Trial-by-trial redesign of a nanobody against an aryl carrier-like protein

The site on this target sets two chemical demands at once. Greasy leucine side chains need to be covered, yet acidic residues surround them, and a carboxylate left without a partner is costly to bury. A binder has to satisfy both over a small, mostly helical surface.

The target is an aryl carrier-like protein from Streptomyces, possibly one domain of a longer chain. Carrier proteins of this family hold reaction intermediates on a flexible prosthetic arm. The binder is a nanobody, a single antibody domain that makes contact mainly through three loops, CDR1 to CDR3.

Target sequence: MSLTPPSSPPPSPLAPGDPDALRQWLREQCADCLGVPASSLATDVPLTDYGMTSVTGTALCGVMEEHLGVECDLGLLWQEPTIDGLTARLASRTVR
Starting nanobody: EVQLVESGGGLVQAGGSLRLSCVASGIILGNKWRAWYRQPPGNERDWVATIIGTFTYYADSVKGRFTVSRDNAKNTLYLQMNSLEPEDTATYYCWDFAHDIWGQGTLVTVSS

Residues are numbered sequentially along each chain, not by an antibody scheme. On the target, the acidic residues at the site are Asp18, Asp20, Glu28, Glu65 and Glu66; the leucines are Leu22, Leu68 and Leu90; Trp25, His67 and Arg93 lie among them. All structures here are computed models, and every reported effect on binding rests on a calculated interface score, not on an experiment. Each trial is compared with the current lead, the best design so far. At the outset that is the starting nanobody, which the model cannot place reliably on the target.

1. After T50Y, a change in CDR2, the predicted affinity for the target is lower. The binder's Thr50 is small and polar, while tyrosine is large and aromatic. Neither version is placed with confidence, so there are no dependable contacts to explain the drop. Thr50 stays.

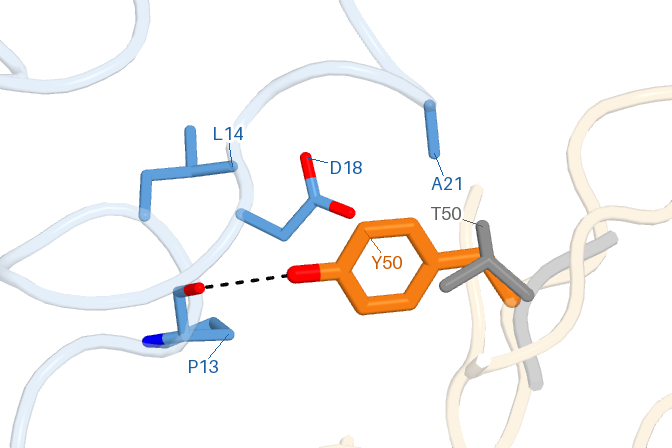
T50Y in close-up, with the old side chain in gray, the new one in orange and target residues Pro13, Leu14, Asp18 and Ala21 in blue. Throughout, dashed lines are the polar contacts of just the one model drawn; a bond that most other predictions lack is treated as absent in the text.

2. When F97D is modeled, the complex with the target is predicted to be destabilized. This change in CDR3 replaces a greasy aromatic ring with a short, negatively charged side chain. Again the model settles on no reliable position for either residue, and the contacts leave the result unexplained. The starting nanobody remains the current lead, with Phe97 in place.

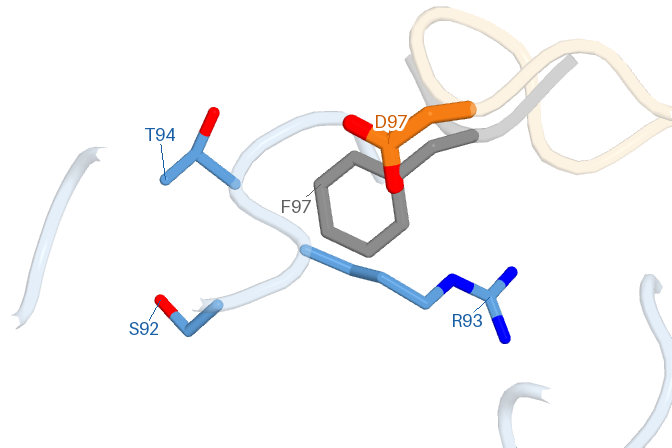
F97D in close-up, the old binder laid onto the new pose, with target residues Ser92, Arg93 and Thr94.

3. Due to Y57K, the interaction is predicted to be reinforced. Tyr57 of the binder, in CDR2, had no trustworthy placement. Lys57 has one: it forms a salt bridge with the target's Asp20 and rests against the target's Ala21 and Gln24. A likely reason is charge, since lysine is positive and Asp20 negative. Lys57 is carried forward in the new current lead.

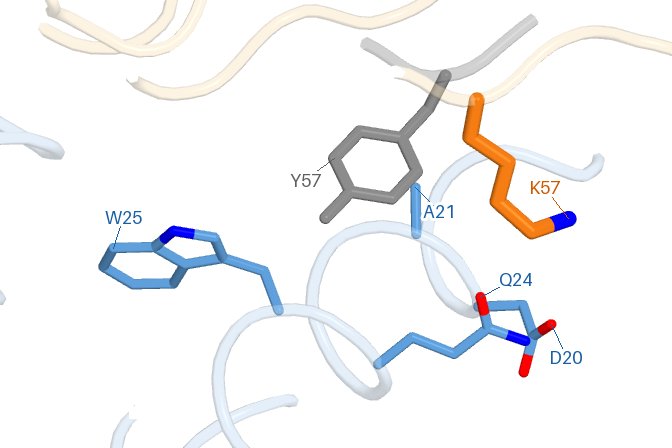
Y57K in close-up, with target residues Asp20, Ala21, Gln24 and Trp25.

4. Logged N31R + D100S. Predicted affinity for the target: worsened. In the current lead, Asn31 of CDR1 only grazes the target's Glu66 and His67, and Asp100 of CDR3 has no lasting contact with the target. Neither replacement is placed reliably. An arginine near Glu66 might look favorable on charge alone, but the prediction does not bear that out for this pair. The two changes were made together, so neither can be singled out, and both are dropped.

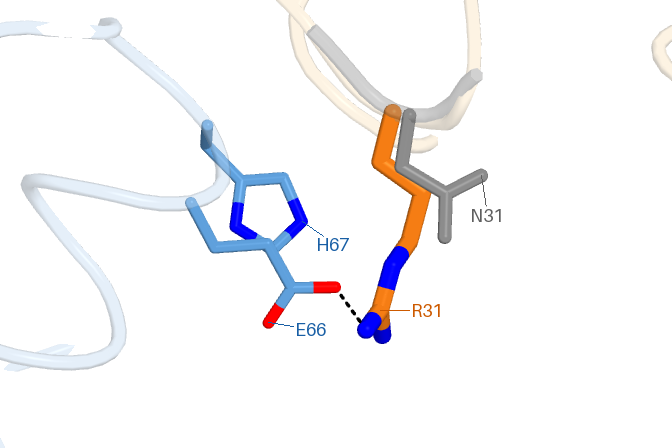
N31R in close-up, with target residues Glu66 and His67.

5. After G53R, the predicted affinity for the target is much lower. Gly53 sits in CDR2 and has no side chain; it makes only slight contact with the target's His67. Arg53 has no dependable position in the model. The size of the new side chain is a plausible cause, as a long arginine must find room where glycine needed none. Gly53 is retained.

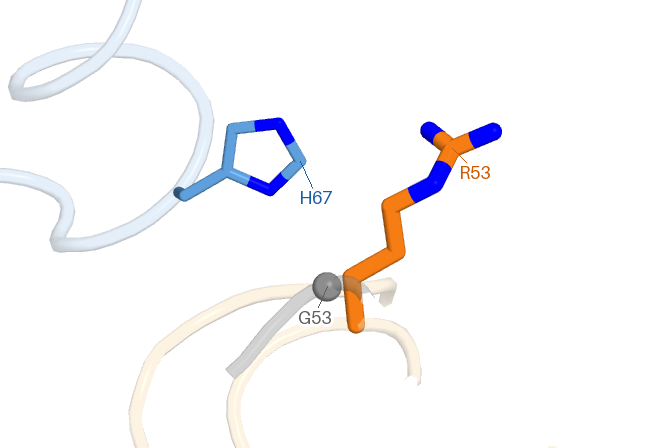
G53R in close-up, with target residue His67.

6. When K57P is modeled, the complex with the target is predicted to be strongly destabilized. The binder's Lys57 had been paired with the target's Asp20 and had lain against Ala21 and Gln24. Pro57 is left without a confident placement. Proline carries no charge, so it cannot replace the salt bridge, which probably accounts for at least part of the loss. The current lead keeps Lys57.

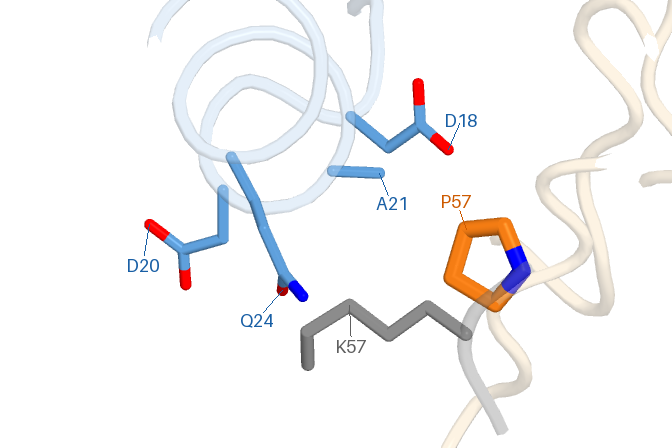
K57P in close-up, with target residues Asp18, Asp20, Ala21 and Gln24.

7. Due to I52L, the interaction is predicted to be severely undermined. Ile52, in CDR2, packs against the target's Trp25 and His67, whereas Leu52 gets no reliable placement. Isoleucine and leucine are equally greasy and have the same number of atoms, so the difference presumably lies in how they branch. Ile52 stays.

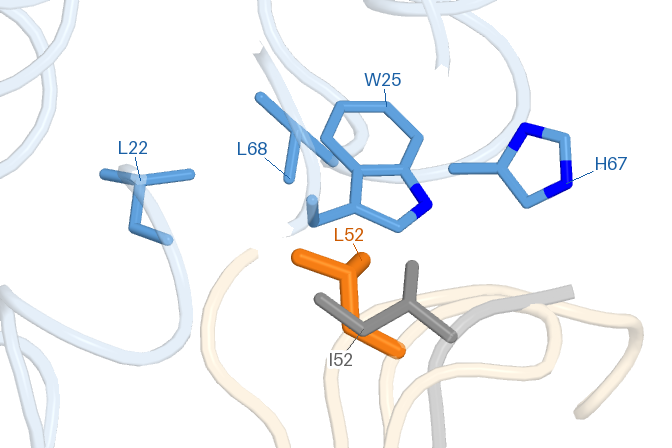
I52L in close-up, with target residues Leu22, Trp25, His67 and Leu68.

8. Logged A35V + F55W. Predicted affinity for the target: worsened. Ala35, at the end of CDR1, has marginal contact with the target's Asp18, and so does Val35. In CDR2, Phe55 covers the target's Ala21, Gln24, Trp25 and Glu28; Trp55 covers the same four and adds a hydrogen bond to Glu28. Elsewhere the binder's Asn31, Lys32 and Lys57 each gain a hydrogen bond to the target, while Trp47 loses one to Asp18. On balance the contacts grow, so they do not explain the decline, and the paired changes cannot be told apart. Both are set aside.

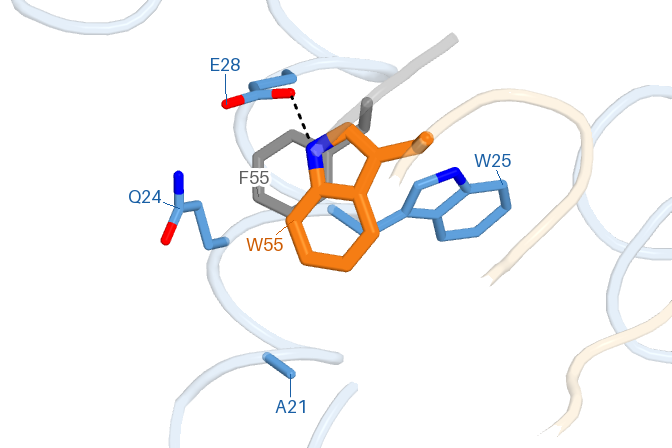
F55W in close-up, with target residues Ala21, Gln24, Trp25 and Glu28.

9. After I52W, the predicted affinity for the target is much lower. This is the same CDR2 position as in trial 7, where Ile52 packs against the target's Trp25 and His67. Trp52 has no confident placement. Tryptophan is far bulkier than isoleucine, and the space between binder and target may not admit it. The current lead is unchanged.

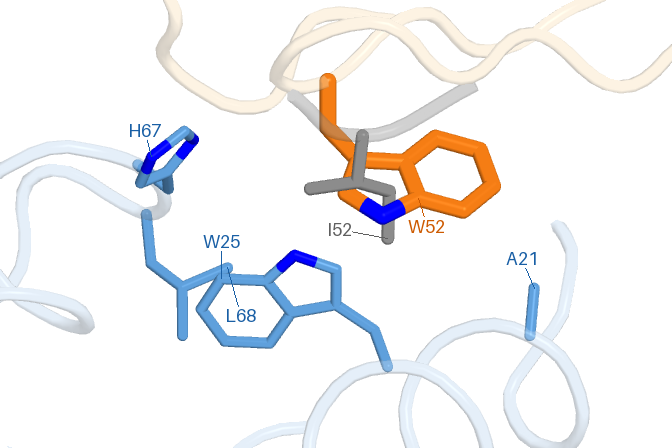
I52W in close-up, with target residues Ala21, Trp25, His67 and Leu68.

10. When G53L is modeled, the complex with the target is predicted to be strongly destabilized. The binder's Gly53 lies lightly against the target's His67, and Leu53 cannot be placed with confidence. Leucine is uncharged, unlike the arginine of trial 5, so added bulk is the simplest reason that fits both. Glycine remains at position 53.

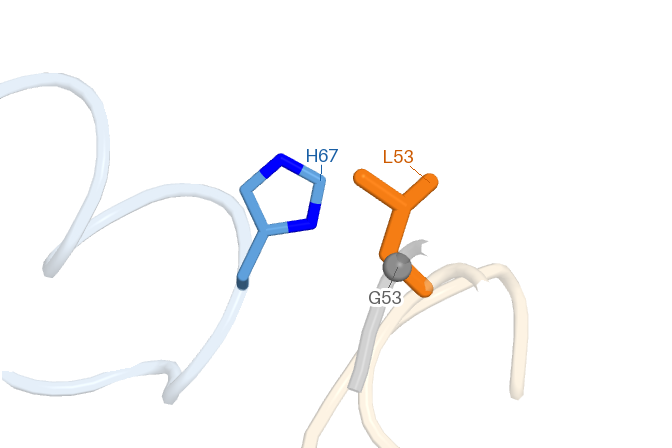
G53L in close-up, with target residue His67.

11. Due to F97Y, the interaction is predicted to be reinforced. In the current lead, Phe97 of CDR3 packs against the target's Leu68, Val70, Leu90 and Arg93, and its backbone hydrogen-bonds to Arg93. Tyr97 keeps all of this, and its side chain adds a hydrogen bond to the backbone of the target's Leu90. That extra bond, made possible by tyrosine's hydroxyl, may be the source of the gain in this design. Tyr97 joins Lys57 in the new current lead.

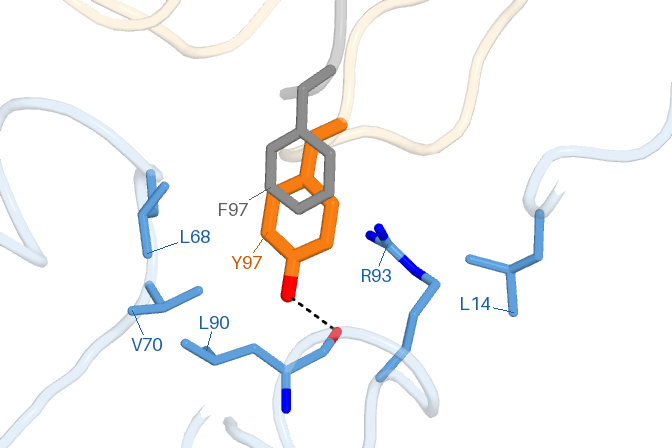
F97Y in close-up, with target residues Leu14, Leu68, Val70, Leu90 and Arg93.

12. Logged I28T + W33H. Predicted affinity for the target: greatly improved. Both positions are in CDR1. Residue 28 has no lasting contact with the target as isoleucine or as threonine. Trp33 packed against the target's Leu22 and Leu68 and shared a backbone-to-backbone hydrogen bond with His67; His33 preserves these and adds a hydrogen bond to Asp18. The binder's Trp95 now packs against Asp18 too, while Lys32 no longer packs on Gly69, nor Tyr97 on Arg93. Histidine's polar ring suits an acidic neighbor, which makes it the likelier contributor, but no trial separates the two changes. Both are carried forward.

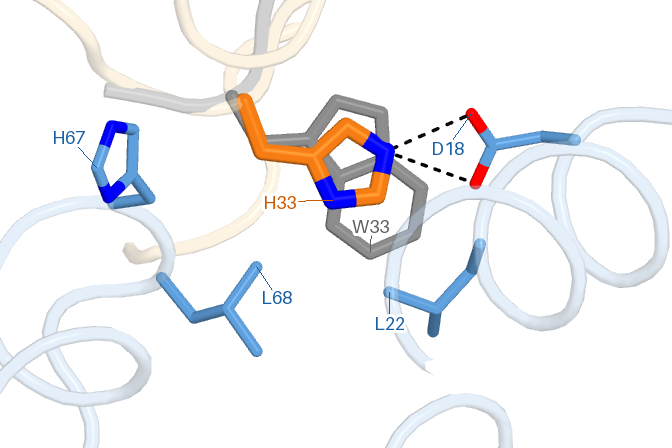
W33H in close-up, with target residues Asp18, Leu22, His67 and Leu68.

13. After T50S, the predicted affinity for the target is much lower. Thr50 of the binder hydrogen-bonds to the target's Asp18 and packs on Ala21. Ser50 keeps the hydrogen bond but loses the packing, consistent with the missing methyl group. The whole pose also shifts: His33 leaves Leu22, Trp95 leaves Asp18, and Lys32 exchanges its packing on Glu66 for Gly69. Thr50 is kept.

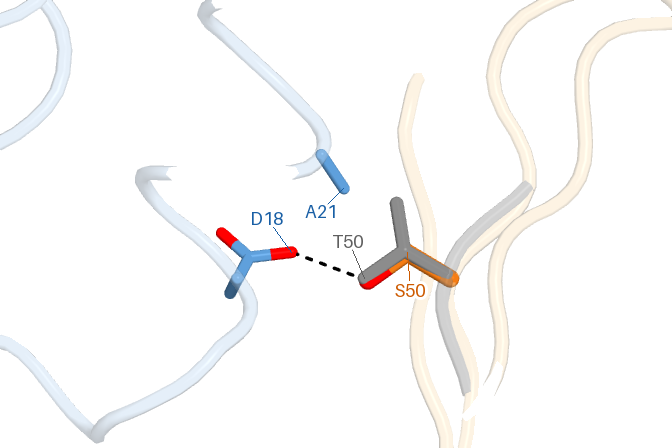
T50S in close-up, the old binder laid onto the new pose, with target residues Asp18 and Ala21.

14. When Y97K is modeled, the complex with the target is predicted to be strongly destabilized. Tyr97 packs on the target's Leu68 and Leu90 and hydrogen-bonds to the backbone of Leu90. Lys97 has no reliable placement. A charged, flexible chain is probably a poor substitute for an aromatic ring against two leucines. The current lead stands.

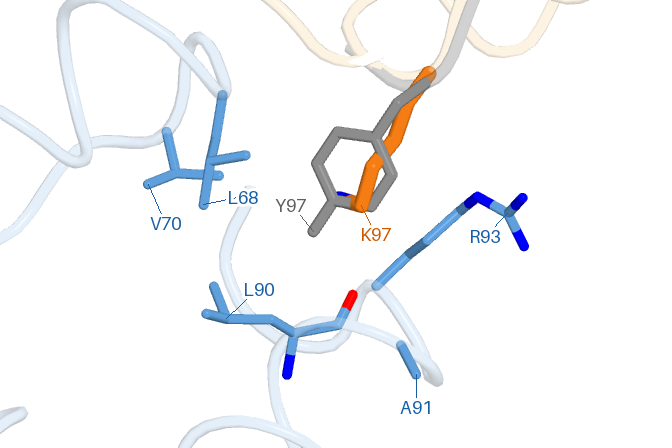
Y97K in close-up, the variant laid onto the earlier design's pose, with target residues Leu68, Val70, Leu90, Ala91 and Arg93.

15. Due to Y97S, the interaction is predicted to be severely undermined. The contacts at stake are those of trial 14: packing on the target's Leu68 and Leu90, and the hydrogen bond to the Leu90 backbone. Ser97 is not confidently placed. It does have a hydroxyl, but it is small and has no ring, so lost greasy surface is the likely problem. Tyr97 remains.

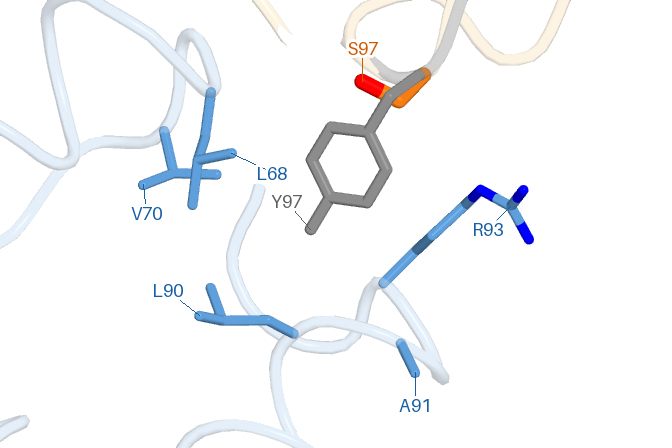
Y97S in close-up, the variant laid onto the earlier design's pose, with target residues Leu68, Val70, Leu90, Ala91 and Arg93.

16. Logged Y97F. Predicted affinity for the target: maintained, at about the same level. Phe97 gives up the hydrogen bond to the Leu90 backbone but still packs on the target's Leu68 and Leu90, and now reaches Leu22 as well. The added packing may offset the lost bond. In this design, then, the ring appears to matter more than the hydroxyl. With no clear gain, the current lead keeps Tyr97.

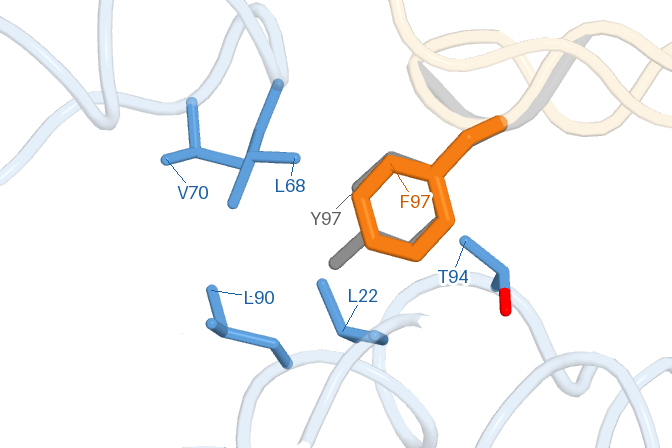
Y97F in close-up, the old binder laid onto the new pose, with target residues Leu22, Leu68, Val70, Leu90 and Thr94.

17. After N31I + T50S, the predicted affinity for the target is much lower. Asn31 hydrogen-bonds to the target's Glu66, and Thr50 hydrogen-bonds to Asp18 while packing on Ala21. Neither Ile31 nor Ser50 is placed reliably. T50S alone brought a large loss in trial 13, so it may account for much of this one. Isoleucine cannot hydrogen-bond to Glu66 through its side chain, but its own share of the loss is unknown. Both changes are dropped.

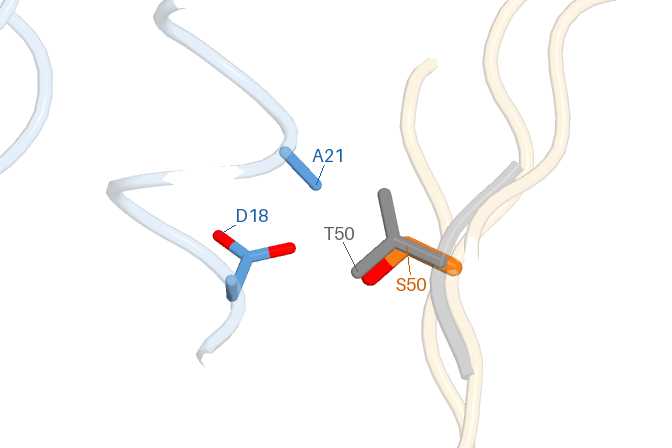
T50S in close-up, the variant laid onto the earlier design's pose, with target residues Asp18 and Ala21.

18. When W95D is modeled, the complex with the target is predicted to be strongly destabilized. Trp95, in CDR3, packs on the target's Asp18; Asp95 has no lasting contact. The pose shifts, and the binder's His33 loses Leu22 and Leu68 while Ile52 loses Leu22. Repulsion between two negative charges, Asp95 and Asp18, is a reasonable explanation. Trp95 stays.

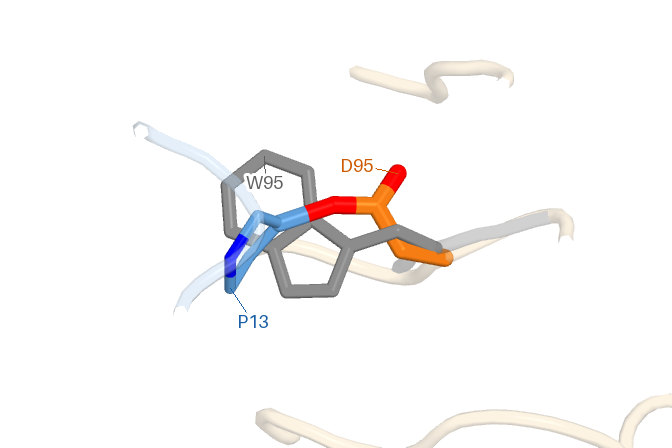
W95D in close-up, the old binder laid onto the new pose, with target residue Pro13.

The best design overall is the one reached in trial 12, carrying Y57K, F97Y, I28T and W33H. Its predicted affinity is far higher than that of the starting nanobody, and its modeled pose is now confident.

Final nanobody: EVQLVESGGGLVQAGGSLRLSCVASGITLGNKHRAWYRQPPGNERDWVATIIGTFTKYADSVKGRFTVSRDNAKNTLYLQMNSLEPEDTATYYCWDYAHDIWGQGTLVTVSS

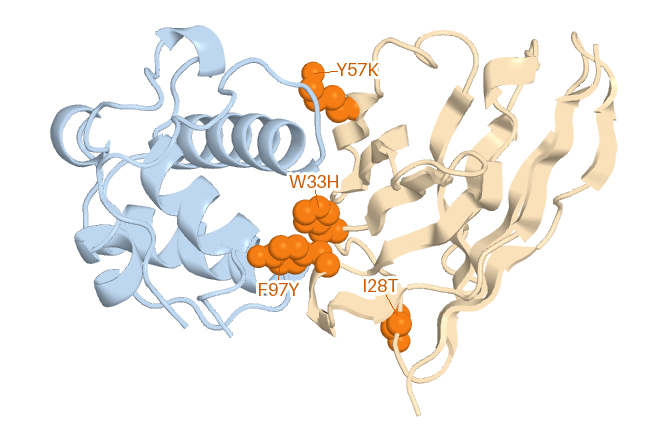
The whole final complex, with the target in pale blue, the binder in pale orange and the side chains that differ from the start as orange spheres.

What this target wants from a binder, as far as the predictions show, is polar or positive groups facing its acidic residues and well-fitted greasy groups over its leucines. At position 57 they favor lysine, paired with the target's Asp20, over tyrosine or proline. Near Asp18 they favor threonine at 50, which combines a hydrogen bond with packing on Ala21, and tryptophan rather than aspartate at 95. Histidine at 33 also appears to suit Asp18, though its benefit was seen only alongside I28T.

Over Leu68 and Leu90, position 97 calls for an aromatic ring. Tyrosine and phenylalanine are nearly equal in the final design, while lysine and serine fare far worse. Position 52 favors isoleucine beside Trp25 and His67, and neither leucine nor tryptophan replaces it. Position 53 favors glycine, and side chains there are best avoided.

Other positions are less certain. Phe55 covers Ala21, Gln24, Trp25 and Glu28, and Asn31 bonds to Glu66, but both were changed only in combination with other residues. Lys32 and Trp47 also touch the target in the final model and were never varied. Whether the final nanobody binds at all remains to be tested.